The binder covered a mostly helical surface where nonpolar side chains lay among arginines, threonines and tyrosines. That surface belonged to the protein export cytoplasm protein SecA ATPase RNA helicase of Desulfosporosinus metallidurans, possibly represented here by a single domain.

Target sequence: MIAAEINTIRHQAGKILLAGAIEIGRPLKEAKDLLPYGEWGKWLKESVSYSQRTAERLMQFCEEYGTKLLASPDSDGNPNSSPVTNLTYTQALILLGIPEEEREEFIAEHDVETMTKLELQQAVKDRDQAIREKKDLQKDLNLKSSELTQLTTQNKSPEQTFLPLMMWTRYLMNSCTKDC

The starting binder, a 71-residue minibinder: MKAFLSIMDNLSKPMKLEALKQLLSDPDANDDEDYNQMIDWGKNRFSEEELKQAFEENGAGDRYEAYKRSR

Predicted complex (target, then binder):
Amino acid sequence: MIAAEINTIRHQAGKILLAGAIEIGRPLKEAKDLLPYGEWGKWLKESVSYSQRTAERLMQFCEEYGTKLLASPDSDGNPNSSPVTNLTYTQALILLGIPEEEREEFIAEHDVETMTKLELQQAVKDRDQAIREKKDLQKDLNLKSSELTQLTTQNKSPEQTFLPLMMWTRYLMNSCTKDC
Amino acid sequence: MKAFLSIMDNLSKPMKLEALKQLLSDPDANDDEDYNQMIDWGKNRFSEEELKQAFEENGAGDRYEAYKRSR
Repeated sequence: MIAAEINTIRHQAGKILLAGAIEIGRPLKEAKDLLPYGEWGKWLKESVSYSQRTAERLMQFCEEYGTKLLASPDSDGNPNSSPVTNLTYTQALILLGIPEEEREEFIAEHDVETMTKLELQQAVKDRDQAIREKKDLQKDLNLKSSELTQLTTQNKSPEQTFLPLMMWTRYLMNSCTKDC
Repeated sequence: MKAFLSIMDNLSKPMKLEALKQLLSDPDANDDEDYNQMIDWGKNRFSEEELKQAFEENGAGDRYEAYKRSR
């Protein structure tokens, strides 16, 4: 099928591009760590001819995906099973909007490898919206719970509820001492 | 930009075009010189129509036209 062939080409090209970005990002991070403050931008332009924007993206991909993507098959011969090993450049770019620790769960839930760019962008947007809505609902629940607790306490008379044990103990001890 | 273009030079022409489109999908990683380098690289490898379409599909059509005006 012509569509399947085109999708395979797009996927393979994207994987190669992401892998290359990560492999270049690693030595860029090392060079940045070794250079004095203020020397980084000069070094980029003069030594490797990268823009600062490009170098930042390469290092970002290395930081966000490098541990898992660069993991070789282990000595057992098993392939690297991390779901990020099948991402294209564009998929990896979109998934930067999801915290690193949550990406594997997200990829498993949504079958990211088969999604279009637009579908993946929408799925990330929907996740962000759901998180915001959950946070707002939890905030409202907490406020209403506090308000209910206050109203319940006011209706039941505070002096019945909050006599300190220490004041009771001290009161009883003083009365006992005077009688003796 | 040269590191991406060097990686891409090892690809078949259809794969080169798809890789270019994915780089273009990341406008925050590209400054004006990066776009110029991509066009310089692509004009010797693709037709003008292919290259222009790749830039327009990814919201970079204005950059492509700016390059042509400066040449």

Every structure, and every verdict on whether binding rose, fell or held, was computed rather than measured. All changes were made to the binder, each on the best design so far, called the baseline.

Trial 1 changed Q to D at position 22, in the second helix. The short version: likely worse binding. Q22 had hydrogen-bonded to the target backbone at R10, Y89 and T90. Aspartate kept a bond to T90 and packing on Y89, but probably lacked the reach and the amide donor to bridge these parts of the target.

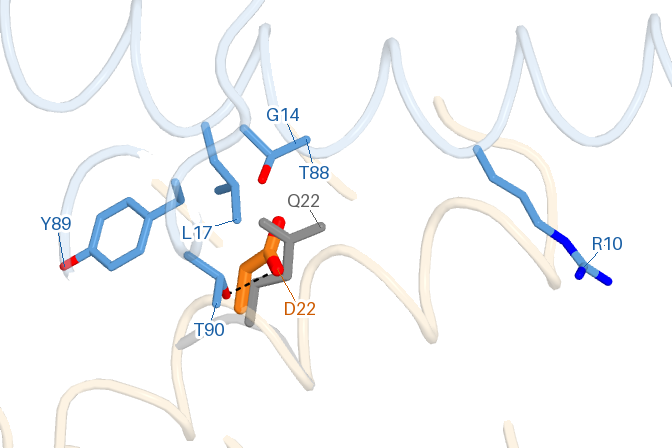
Q to D at position 22 near target R10, Y89 and T90, with the old side chain gray, the new one orange and target residues blue. Dashes in these pictures mark polar contacts in a single prediction; the description keeps to bonds found in a majority of the models.

Trial 2 combined M to V at position 15 with Q to L at position 22. Against the baseline, predicted binding was far worse. M15 had rested on target Q12 and A13, and the variant could not be placed reliably. Valine is shorter and leucine's side chain cannot hydrogen-bond, so either could have been responsible.

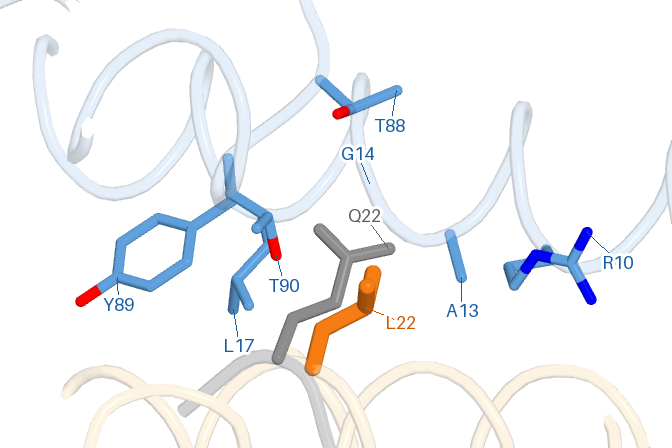
Q to L at position 22, with target R10, L17, Y89 and T90.

Given A to D at position 29 in trial 3, the model expected diminished binding. This loop alanine had bonded through its backbone to target T54. Aspartate traded that for a backbone bond to target R53 and a salt bridge with R57, while binder E18 lost its bridge to target R10. The new charge pair apparently did not repay the rearrangement.

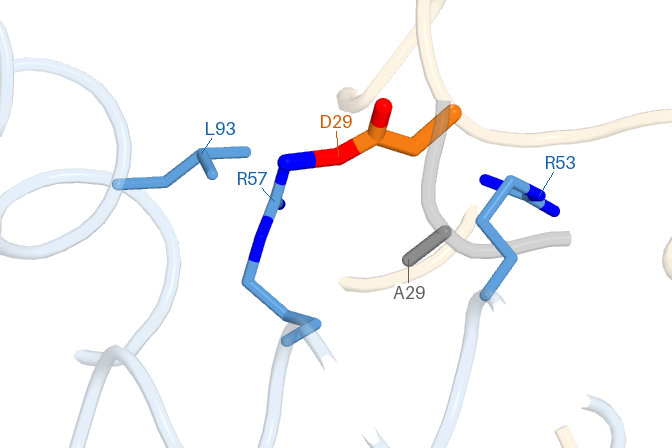
A to D at position 29, with target R53, R57 and L93.

In trial 4 the binder was changed by E to D at position 18 and D to N at position 34. What followed was a predicted impairment. The shorter D18, in the second helix, still touched target R10 but formed no salt bridge. In the third helix, N34 kept the hydrogen bond to target T54 and dropped the one to S51. Their effects could not be separated.

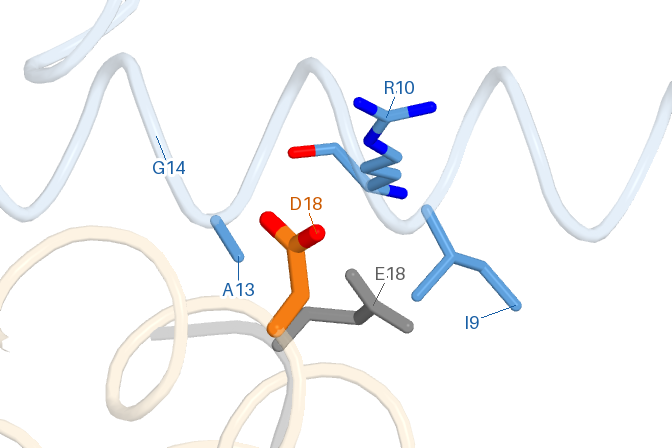
E to D at position 18, with target I9, R10 and A13.

Trial 5 paired D to N at position 26 with D to H at position 34. In short, binding was likely far worse, and no dependable complex emerged. Loop residue D26 had formed a salt bridge with target R57 and a hydrogen bond with Y89. Removing two negative charges near target arginines may have been too costly.

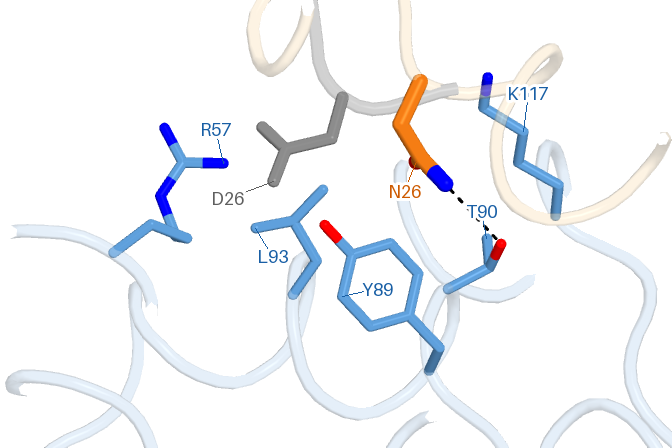
D to N at position 26, with target R57, Y89 and L93.

Trial 6 set A to E at position 19 and A to Y at position 29 against the baseline. The prediction was far worse binding. A19 had only grazed target A13 and L17, while A29 had lain against T54 and R57. With the binder's placement now uncertain, a charge beside nonpolar residues and a bulky ring in the loop were both suspects.

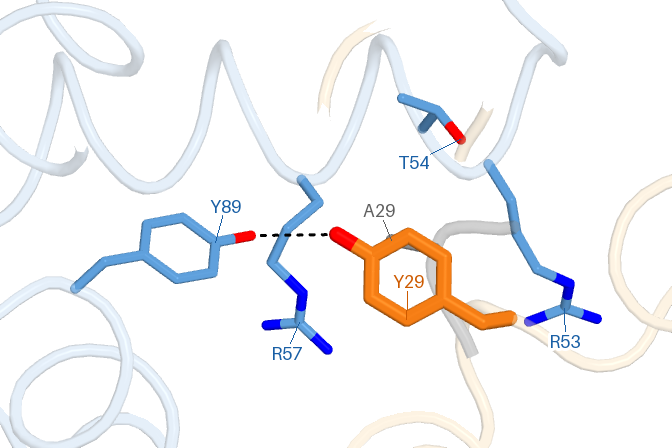
A to Y at position 29, with target R53, T54, R57 and Y89.

With D to S at position 34 in trial 7, the model expected essentially unaltered binding. Serine made no lasting contact, giving up the hydrogen bonds to target S51 and T54, and binder E18 lost its salt bridge. Those interactions looked dispensable, though new packing of binder I7 on target L17 may have compensated. The baseline kept D34.

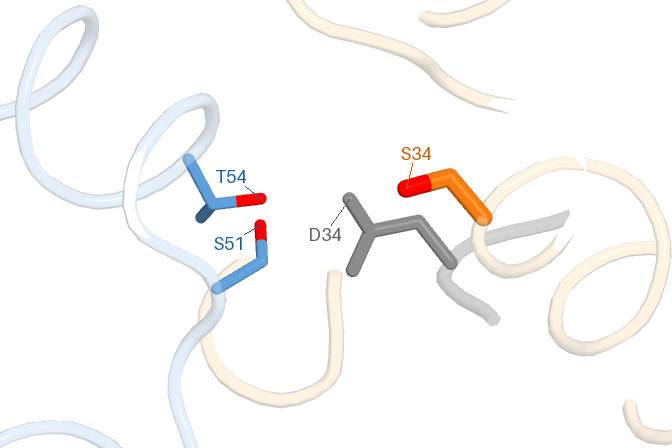
D to S at position 34, with target S51 and T54.

Trial 8 brought N to E at position 30 and D to H at position 34. Weaker binding was predicted. Loop position 30 lost its backbone bond to target R53, and H34 leaned on that arginine instead of bonding to S51 and T54. Binder A3 and F4 also slipped off target I24 and A21, respectively, so the cost may have been spread out.

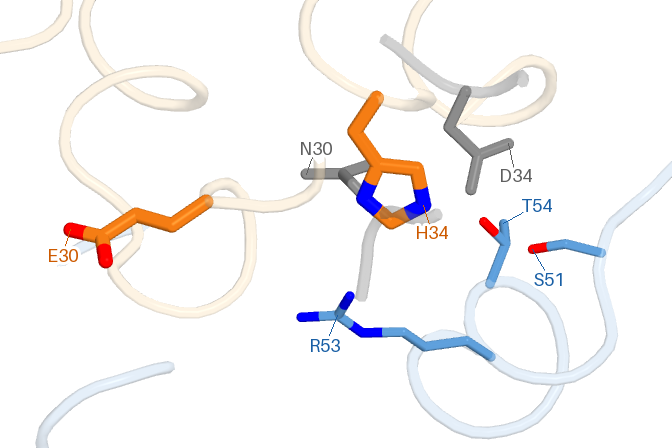
D to H at position 34 and N to E at position 30, with target S51, R53 and T54.

The short version for trial 9, A to Q at position 29 with D to N at position 34: likely worse binding. Q29 reached target Y89 but gave up the backbone bonds to T54, while N34 bonded only to T54. Binder D26 stopped packing on target R57 and Y89. As in the other trials at position 29, a larger side chain may have disturbed the loop.

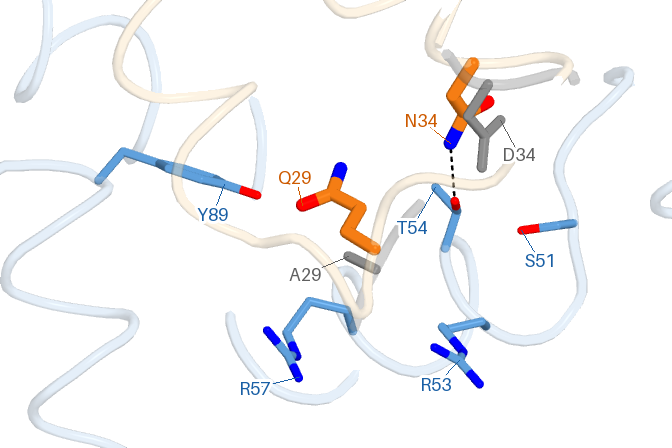
A to Q at position 29 and D to N at position 34, with target R53, T54 and Y89.

Trial 10 changed E to Q at position 18. Compared with the baseline, predicted binding was better. Glutamine still packed on target R10, without the salt bridge, while binder I7 gained target L17 and F4 left A21. A neutral side chain of the same length may be cheaper to shield from water, though the contacts alone did not explain the gain. Q18 entered the baseline.

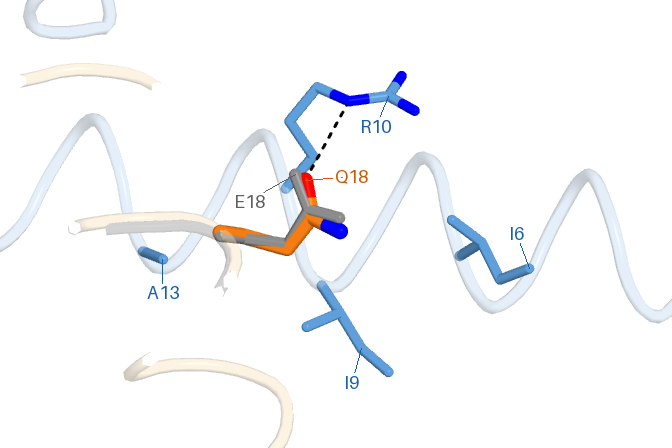
E to Q at position 18, with target I6, I9, R10 and A13.

Given D to E at position 28 in trial 11, the model expected binding to diminish. Both versions of this loop residue merely brushed target R53 and R57, and binder F4 regained target A21. Nothing in the contacts accounted for the decline.

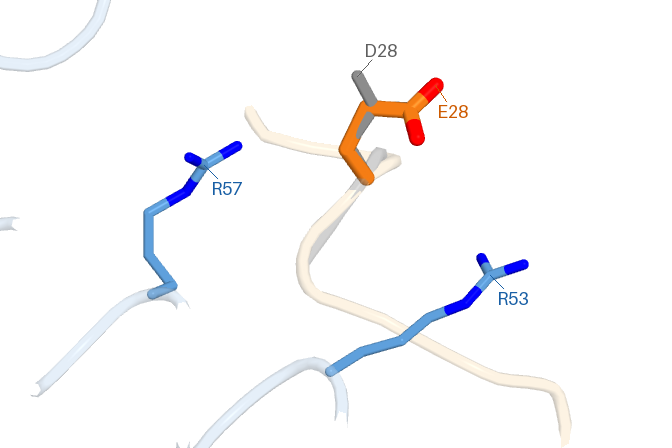
D to E at position 28, with target R53 and R57.

In trial 12 the binder was changed by S to I at position 25, in the second helix. A large impairment was predicted. Serine's hydrogen bond to target T90 gave way to packing on T90 and K117, and neighboring binder D26 lost its hold on target Y89. A branched, nonpolar group seemed a poor fit for this polar spot.

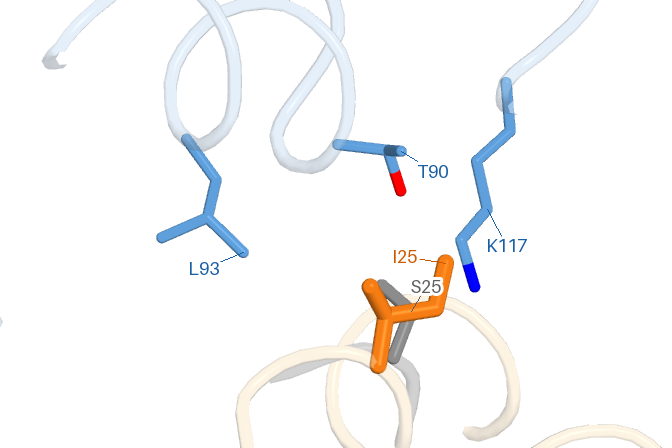
S to I at position 25, with target T90, L93 and K117.

Trial 13 changed D to Y at position 26. Put briefly, binding was likely worse. The ring lay on target L93 and I94, abandoning the salt bridge with R57 and the hydrogen bond with Y89. Binder Q22 also lost its bond to the backbone of target R10. Added nonpolar contact apparently could not replace these polar links.

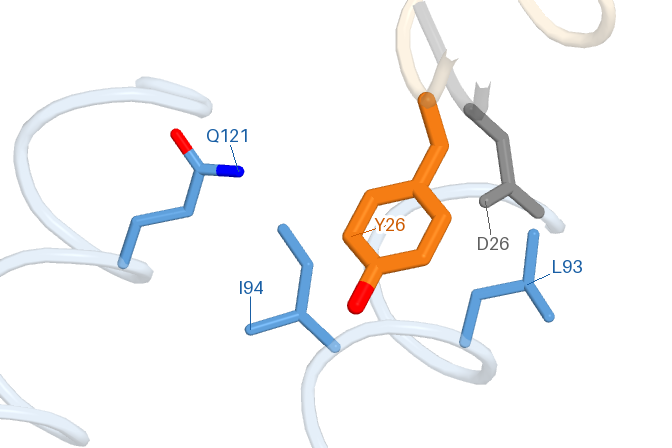
D to Y at position 26, with the old binder laid onto the new pose beside target L93, I94 and Q121.

Trial 14 compared L to Y at position 23 with the baseline, and the computed outcome was far worse. From the second helix, leucine had packed on target L17 and Y89. Tyrosine yielded no trustworthy arrangement, perhaps because its rigid ring and hydroxyl could not fit there.

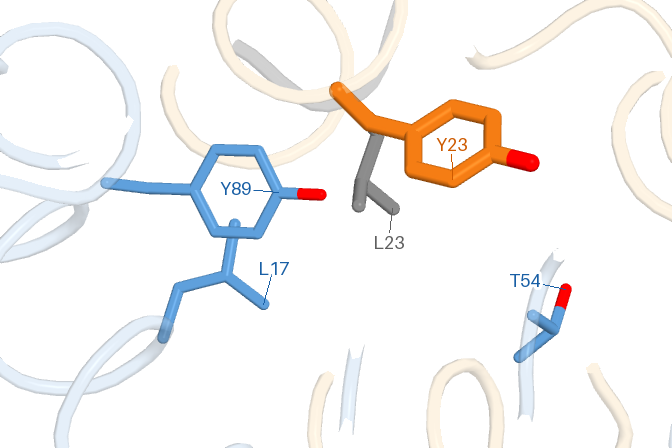
L to Y at position 23, with the variant laid onto the earlier design's pose beside target L17, T54 and Y89.

For Q to S at position 22 in trial 15, the model expected greatly diminished binding. Serine touched target Y89 but made none of glutamine's hydrogen bonds to the target backbone. Together with trial 1, this suggested that a polar group was not enough without glutamine's reach.

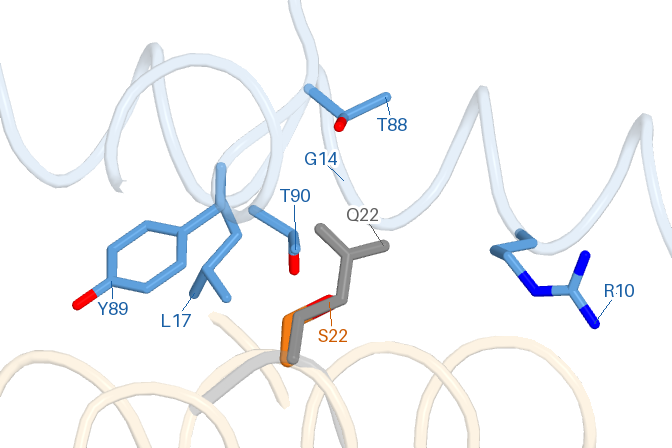
Q to S at position 22, with target R10, Y89 and T90.

Trial 16 altered the first helix by A to P at position 3 and M to A at position 8. What followed was a predicted enhancement. Position 3 left target I24, kept Y50 and gained T54 and L58, while A8 nearly lost touch with L17. Binder F4 added packing on target A21, R57 and F61. Proline is often tolerated at the start of a helix, and the pair may have let this one settle more closely. Neither change was tested alone, and both joined the baseline.

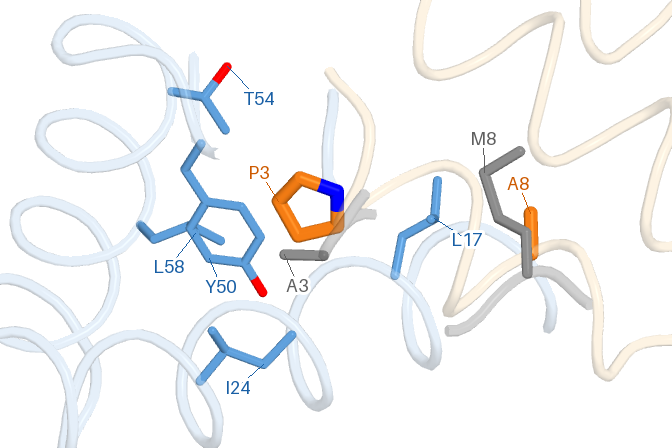
A to P at position 3 and M to A at position 8, with target L17, I24, Y50, T54 and L58.

The short version for trial 17, Q to E at position 18 with P to K at position 27: likely far worse binding. E18 touched target R10 without a salt bridge and lost I9, while binder F4 left target R57 and F61. Loop position 27 had no stable contact either way. The result agreed with trial 10, but removing proline might also have loosened the loop.

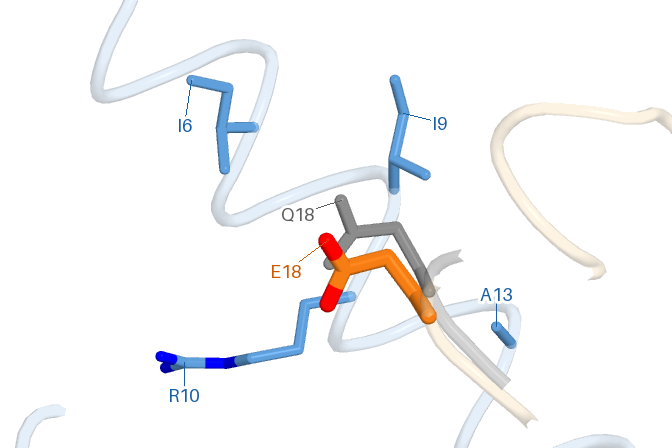
Q to E at position 18, with target I6, I9, R10 and A13.

Trial 18 combined A to K at position 8 with M to I at position 15. Relative to the baseline, predicted binding was far worse, with no credible binding mode. A8 had sat at the edge of target L17, and M15 had spread over I9, Q12 and A13. A charge near the leucine or a branched replacement for methionine, as in trial 2, could have been at fault.

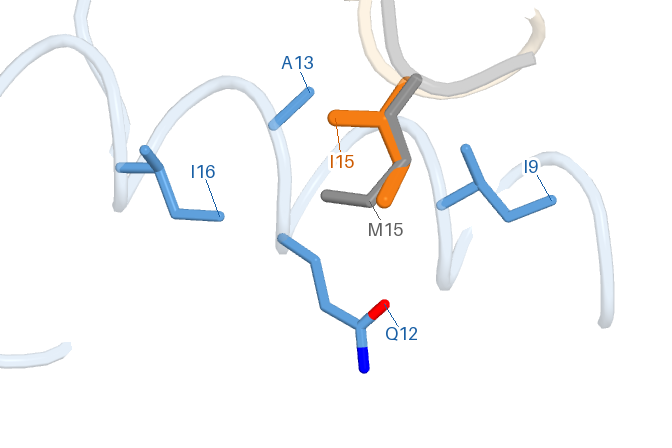
M to I at position 15, with the variant laid onto the earlier design's pose beside target I9, Q12, A13 and I16.

The best design came from trial 16 and carried P3, A8 and Q18. Its interface was modelled with confidence, and its predicted binding was far better than that of the start.

Final sequence: MKPFLSIADNLSKPMKLQALKQLLSDPDANDDEDYNQMIDWGKNRFSEEELKQAFEENGAGDRYEAYKRSR

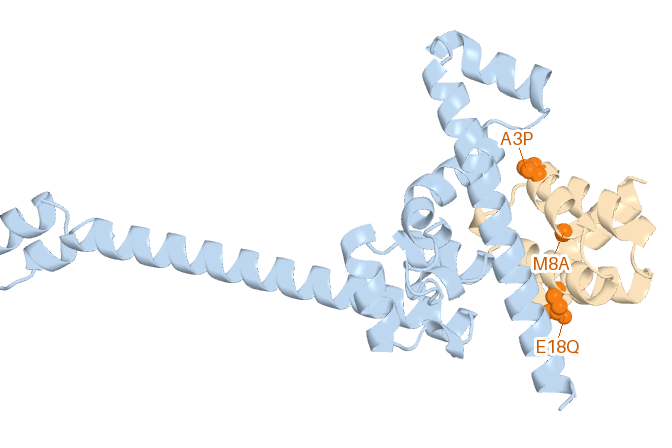
The whole final complex, with the target pale blue, the binder pale orange and side chains that differ from the start as orange spheres.

On this target, the predictions favored nonpolar packing around a polar anchor. Binder P3, F4, I7 and L11 covered the patch that includes target I16, L17, A21, Y50, L58 and F61. Leucine at position 23 fitted against target L17 and Y89, and flexible M15 lay across I9, Q12 and A13, although position 15 was never varied alone. The anchor was binder Q22, whose long amide reached the target backbone at R10 and T90, supported by the small hydroxyl of S25 at target T90. Beside target R10, position 18 fared better as neutral glutamine than as glutamate.

The predictions also favored keeping the binder's loop as it was, with A29 small and aspartate at positions 26 and 28, even though those aspartates showed no firm contact in the final model. Position 34 tolerated serine. They argued against shortening Q22, adding bulk at positions 23, 25, 26 or 29, and assuming that a salt bridge to a target arginine would improve binding.